Side chain swaps in a minibinder against DNA polymerase III PolC

The target sequence, from a PolC-type DNA polymerase III of Clostridia and possibly a single domain of it: MIDLHIHTTSSDGSDEPKDILIKAEQIGLKYIAITDHDSISAYEKLKKLDIHEYFKGKIIPGCEFSVVHNRKPIEVLGYGLDLDTISSMGIVSDEKFLERENTYLDKMMEVCRNLNIKYSKSLSIKGKYFATQLMHADLKKYPENEKHFTKDVWESLNAFYRTCVNNEKSPFFLDQTKNYFTVPEIAAIIKKAGGKSFLAHLYGYFADDHKEFLDSIVSLNALDGIESYHSLHSIDRTKALLDYCKNNKLYSSGGSDYHGKLKPTVKLGESIQGTKIPYDILKPWLPLNLI

The starting design, a 92-residue minibinder: MSFSLGGQSFGFFSAEENAEILKDQRRELRRIYRKTKNPDNKELLEHILKDAELVKEAVESGKGEVNLEEFNVFLFSQIMEINIIIMALRYR

The site is mostly loops. The binder's three helices lie across target stretches around Phe206 and Leu262 and a target helix bearing Tyr161 and Arg162, while its N-terminal loop runs past the target's Tyr129. All structures and binding outcomes here are computational estimates, and none has been measured. Each round makes one swap in the baseline, the best design so far.

Round 1 is His47Tyr in the binder's second helix, where the histidine rests against the target's Leu232. The variant ranks lower. Tyrosine still meets Leu232, but farther along the helix the binder's Asp51 loses its hydrogen bond to target Thr265. The larger ring may nudge the helix away from that loop.

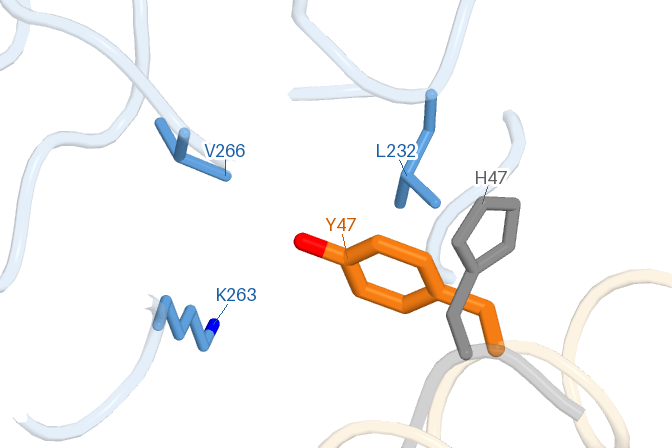
His47Tyr near target Leu232, Lys263 and Val266, with the old side chain gray, the new one orange and target residues blue. In every panel, a dashed line is a polar contact in that particular model; the description keeps to bonds found in a majority of the models.

Round 2, Val73Arg, replaces a third-helix valine that touches the target's Asp12 and Leu262. Predicted affinity is essentially unchanged. The arginine lies against target Thr9 instead, and contacts gained and lost elsewhere may cancel out.

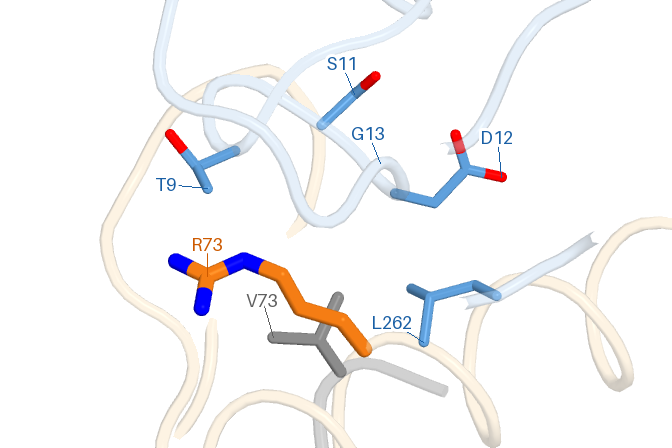
Val73Arg with target Thr9, Asp12 and Leu262.

In round 3, Asn41Val changes a second-helix asparagine that sits against target Phe206 and hydrogen bonds to the backbone of target Ala207. Predicted binding is much weaker. The variant cannot be placed reliably on the target, so its contacts are unknown. Valine's side chain cannot form a hydrogen bond, which is a plausible cause.

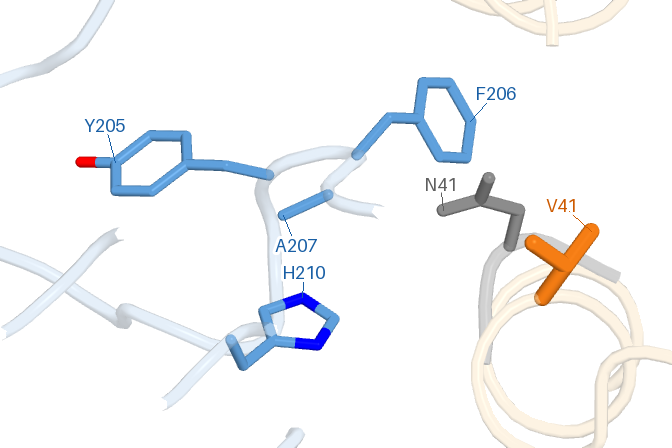
Asn41Val with target Tyr205, Phe206, Ala207 and His210.

Round 4, Phe74Tyr, adds a hydroxyl to a third-helix ring that leans on the target's Leu262. The result ranks about level with the baseline. Tyrosine keeps the contact, suggesting that either aromatic ring can cover this leucine.

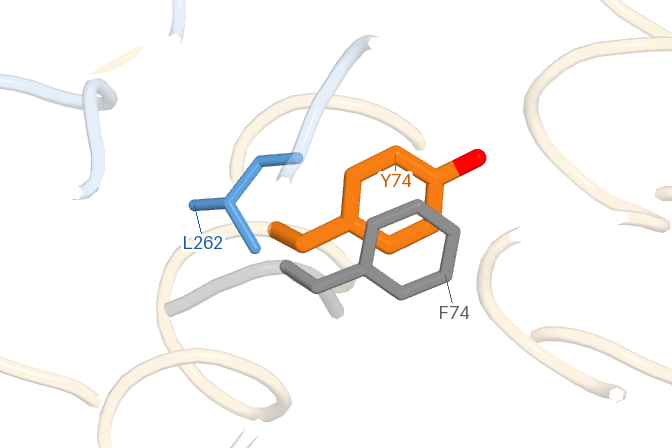
Phe74Tyr beside target Leu262.

Round 5 tries Asn38Asp in the loop before the second helix, where the asparagine hydrogen bonds to the target backbone at Ala207 and Asp208. The swap is computed to be strongly unfavorable. Aspartate only grazes those residues. Although similar in shape, it cannot donate hydrogen bonds as the amide does, and its charge is probably repelled by target Asp208.

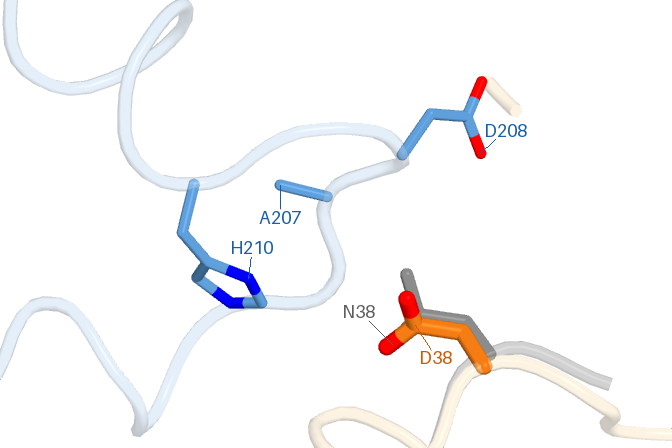
Asn38Asp with target Ala207, Asp208 and His210.

Round 6 is Met1Thr. The binder's first residue touches target Tyr180 and hydrogen bonds through its backbone to target Ser66. Predicted affinity increases, and Met1Thr joins the baseline. Threonine has no lasting contact with the target, and the binder's Phe3 leaves target Phe130, so the contacts do not explain the gain.

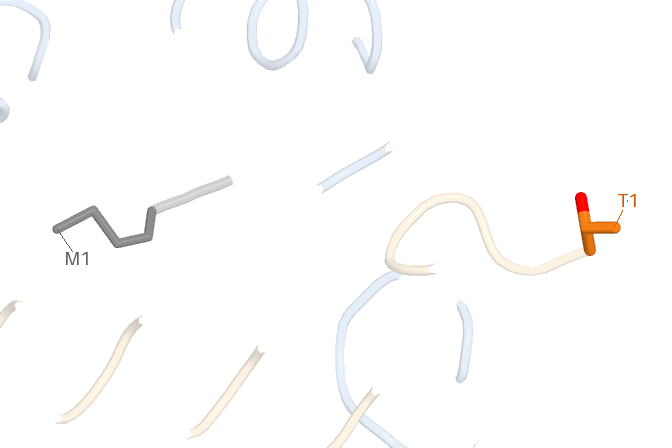
Met1Thr, with the old binder laid onto the new pose and no target residue close enough to draw.

In round 7, Lys50Tyr replaces a second-helix lysine lying against the target's Thr265. Predicted binding is weaker. Tyrosine hardly reaches Thr265, and the binder's neighboring Asp51 loses contacts with target Pro264 and Thr265, including a hydrogen bond to the backbone. A rigid ring may fit here less easily than a flexible chain.

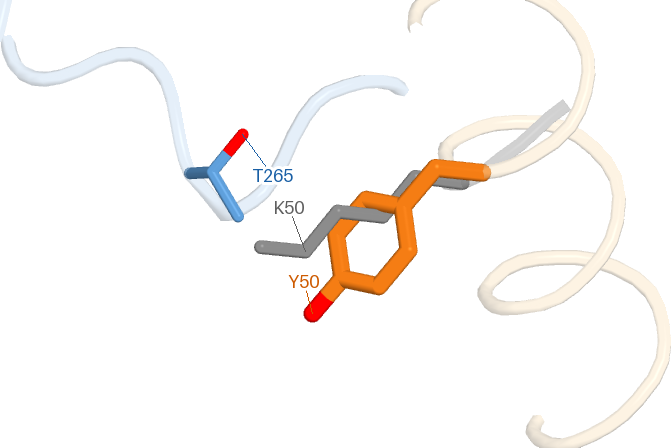
Lys50Tyr beside target Thr265.

Round 8, Asn41Ser, returns to the asparagine that meets target Phe206 and bonds to the Ala207 backbone. This variant ranks far lower. Serine still touches Phe206, but the hydrogen bond is gone. Taken with valine, this suggests that the position needs both the polarity and the reach of asparagine's amide.

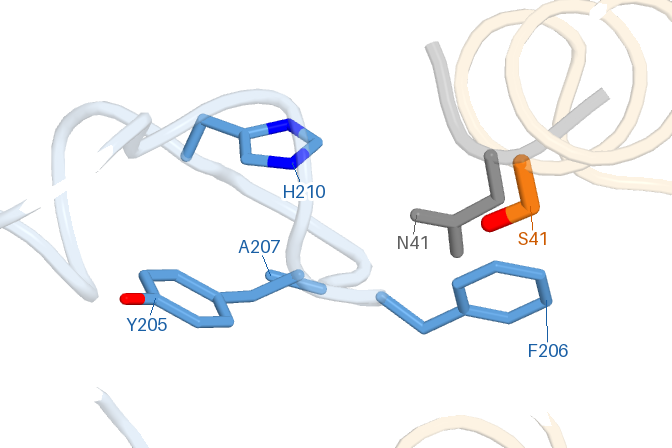
Asn41Ser with target Tyr205, Phe206, Ala207 and His210.

Round 9 makes Met80Tyr in the third helix, where methionine rests on the target's Phe130. The swap is computed to be roughly neutral. Tyrosine hydrogen bonds to target Ser66 and Glu75, but the binder shifts and its Asp51 loses the bond to the target's Thr265 backbone. The new bonds may merely offset the losses.

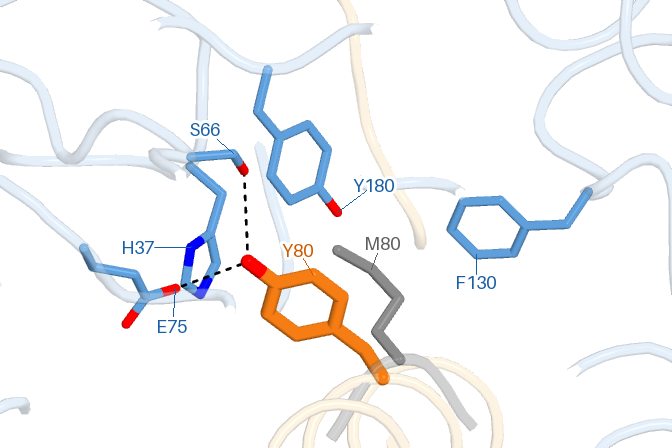
Met80Tyr with target His37, Ser66, Glu75, Phe130 and Tyr180.

Round 10, Val66Lys, alters a binder loop residue that only brushes the target's Lys261 and Leu262. Predicted affinity decreases sharply. The lysine finds no stable partner, the binder moves, and its Asn38 loses the hydrogen bond to target Ala207. Repulsion from Lys261 could be responsible, or the valine may support the binder's own fold.

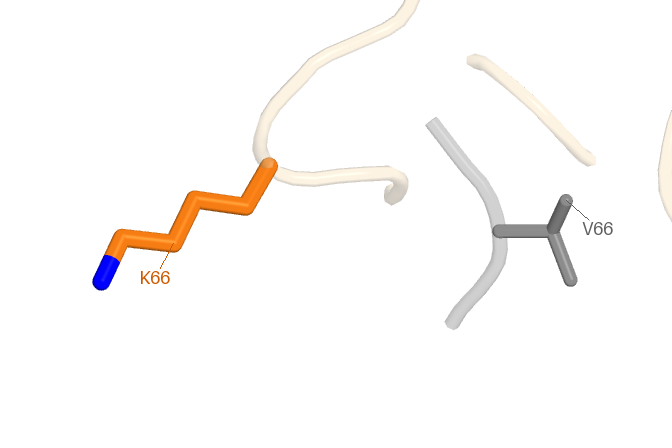
Val66Lys, with the old binder laid onto the new pose and no target residue near enough to show.

In round 11, Ser4Gln lengthens an N-terminal loop residue in marginal contact with target Thr9 and Lys128. The design ranks lower. Glutamine settles against target Phe97 and Lys128, while the binder's Phe76 loses touch with that lysine. The new contact may come at the expense of a more useful one.

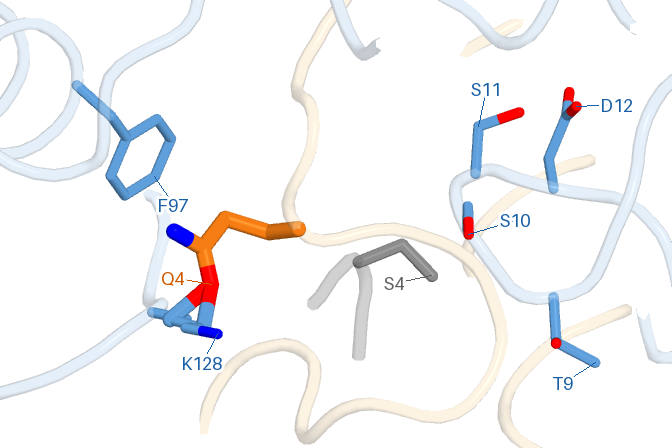
Ser4Gln with target Thr9, Phe97 and Lys128.

Round 12 is Phe74Leu, again at the ring that leans on target Leu262. The swap is computed to be unfavorable. Leucine keeps that contact, but the binder's Ile32 parts from target Phe206 and its Asp51 loses contacts with target Thr265. Since tyrosine is tolerated, a large aromatic side chain may help seat the binder as a whole.

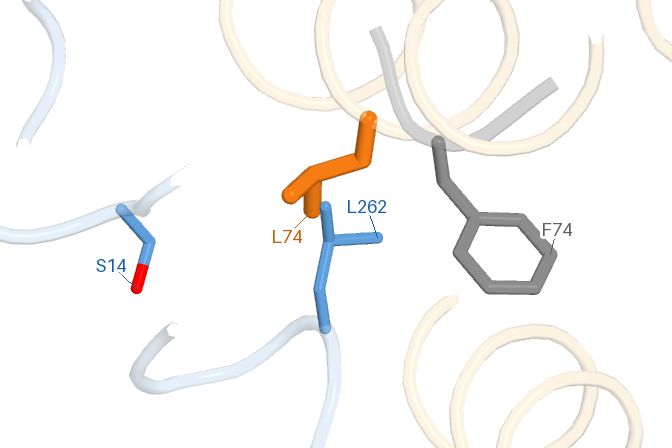
Phe74Leu with target Ser14 and Leu262.

Round 13, Asp24Pro, replaces a first-helix aspartate that hydrogen bonds to the target's Ser156 and Asn158. Predicted binding stays about the same. Proline makes no persistent contact, and the binder shifts. Those bonds appear dispensable, perhaps because water can satisfy the same polar groups.

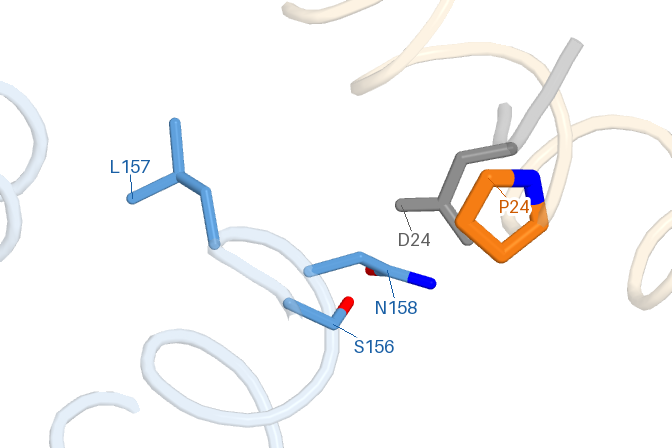
Asp24Pro with target Ser156, Leu157 and Asn158.

Round 14 tries Ser77Ile in the third helix, where serine hydrogen bonds to the target's Asp12. Predicted affinity decreases. Isoleucine touches target Asp12 and Leu262 without that bond, and the binder moves so that its Glu81 lies close to Asp12. Crowding a carboxylate with a nonpolar group and another negative charge is probably costly.

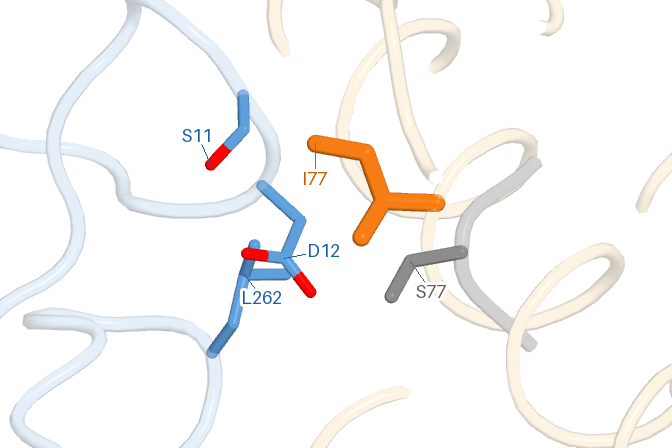
Ser77Ile with target Ser11, Asp12 and Leu262.

In round 15, Phe3Arg changes an N-terminal loop residue that now lies against the target's Asp94. Predicted binding is stronger, and the baseline takes on Phe3Arg alongside Met1Thr. Arginine has no fixed target partner, though the binder's Asp24 and Glu28 gain contacts along target Ser156 to Asn158. A charged side chain may suit an exposed loop better, but the local contacts give no clear explanation.

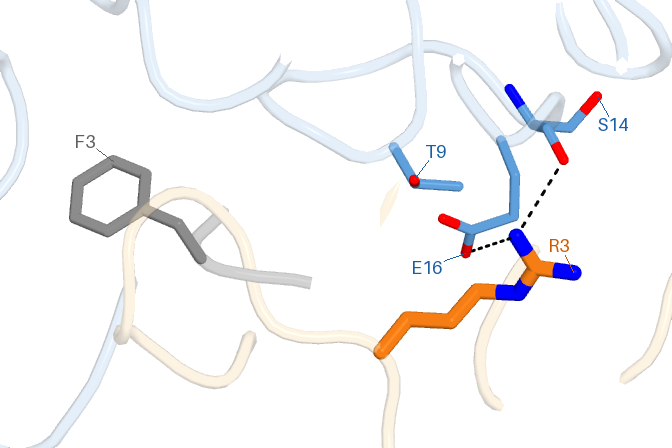
Phe3Arg near target Thr9, Ser14 and Glu16, with the old binder laid onto the new pose.

Round 16, Ile85Ser, shrinks a third-helix residue that rests on the target's Phe206. The variant ranks higher and becomes the baseline. Serine meets target Lys72 as the binder shifts, bringing its Thr36 onto Phe206 and its Glu65 and Val66 against target Lys261. Removing bulk may let the helices settle into a better overall fit.

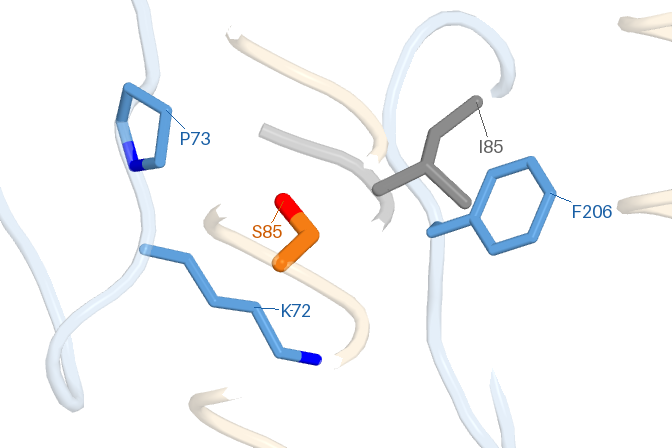
Ile85Ser near target Lys72, Pro73 and Phe206, with the old binder laid onto the new pose.

Round 17 is Ile79Ser, at a third-helix position that just skims the target's Asn158. Predicted affinity hardly moves, and the baseline stands. Serine is similarly peripheral, so this side chain probably contributes little to the interface.

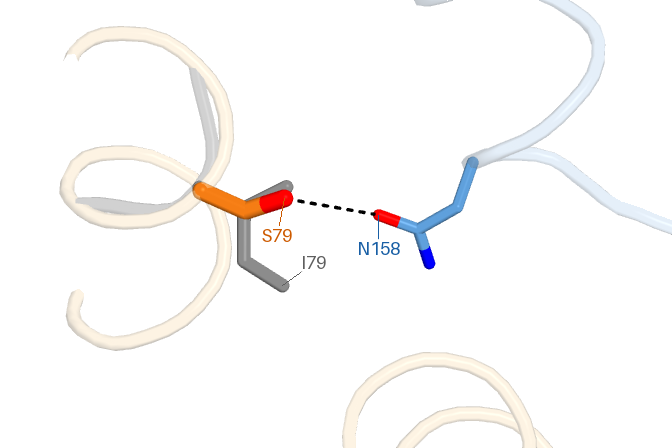
Ile79Ser beside target Asn158.

The best design overall carries Met1Thr, Phe3Arg and Ile85Ser. It ranks far higher than the start, and its interface is predicted with confidence.

Its sequence: TSRSLGGQSFGFFSAEENAEILKDQRRELRRIYRKTKNPDNKELLEHILKDAELVKEAVESGKGEVNLEEFNVFLFSQIMEINISIMALRYR

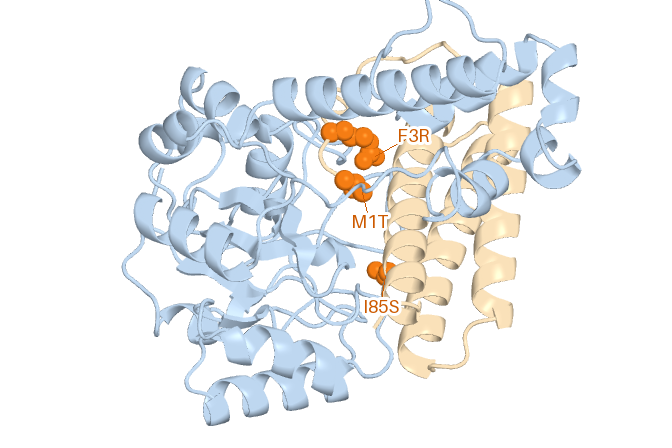
The final complex, with the target pale blue, the binder pale orange and the side chains that differ from the start as orange spheres.

What the predictions favor most clearly is a binder that grips the target's Phe206 to Asp208 loop. Binder positions 38 and 41 call for asparagine amides that hydrogen bond to its backbone, and every replacement tried there ranks far lower. Around them, the binder's Ile32, Leu44, Leu45, Ile82 and Ile86 give Phe206 a nonpolar surround in the final model, although none is tested by a swap.

Along the target's Lys261 to Thr265 loop, the predictions favor an aromatic ring at binder position 74 and valine over lysine at 66. Several lower-ranked variants also loosen the hold of binder Asp51 on this loop, though a neutral one does too. The binder's Phe12, Phe13, Phe76 and Met80 cover the patch around target Tyr129, Phe130 and Tyr161.

Elsewhere on the binder, serine is preferred to isoleucine at 77 and 85, and threonine at 1 and arginine at 3 outrank the hydrophobic originals. Positions 24, 73, 79 and 80 tolerate the swaps tried without benefit. The predictions argue against tyrosine at 47 or 50, glutamine at 4 and, especially, a negative charge at 38, next to the target's Asp208.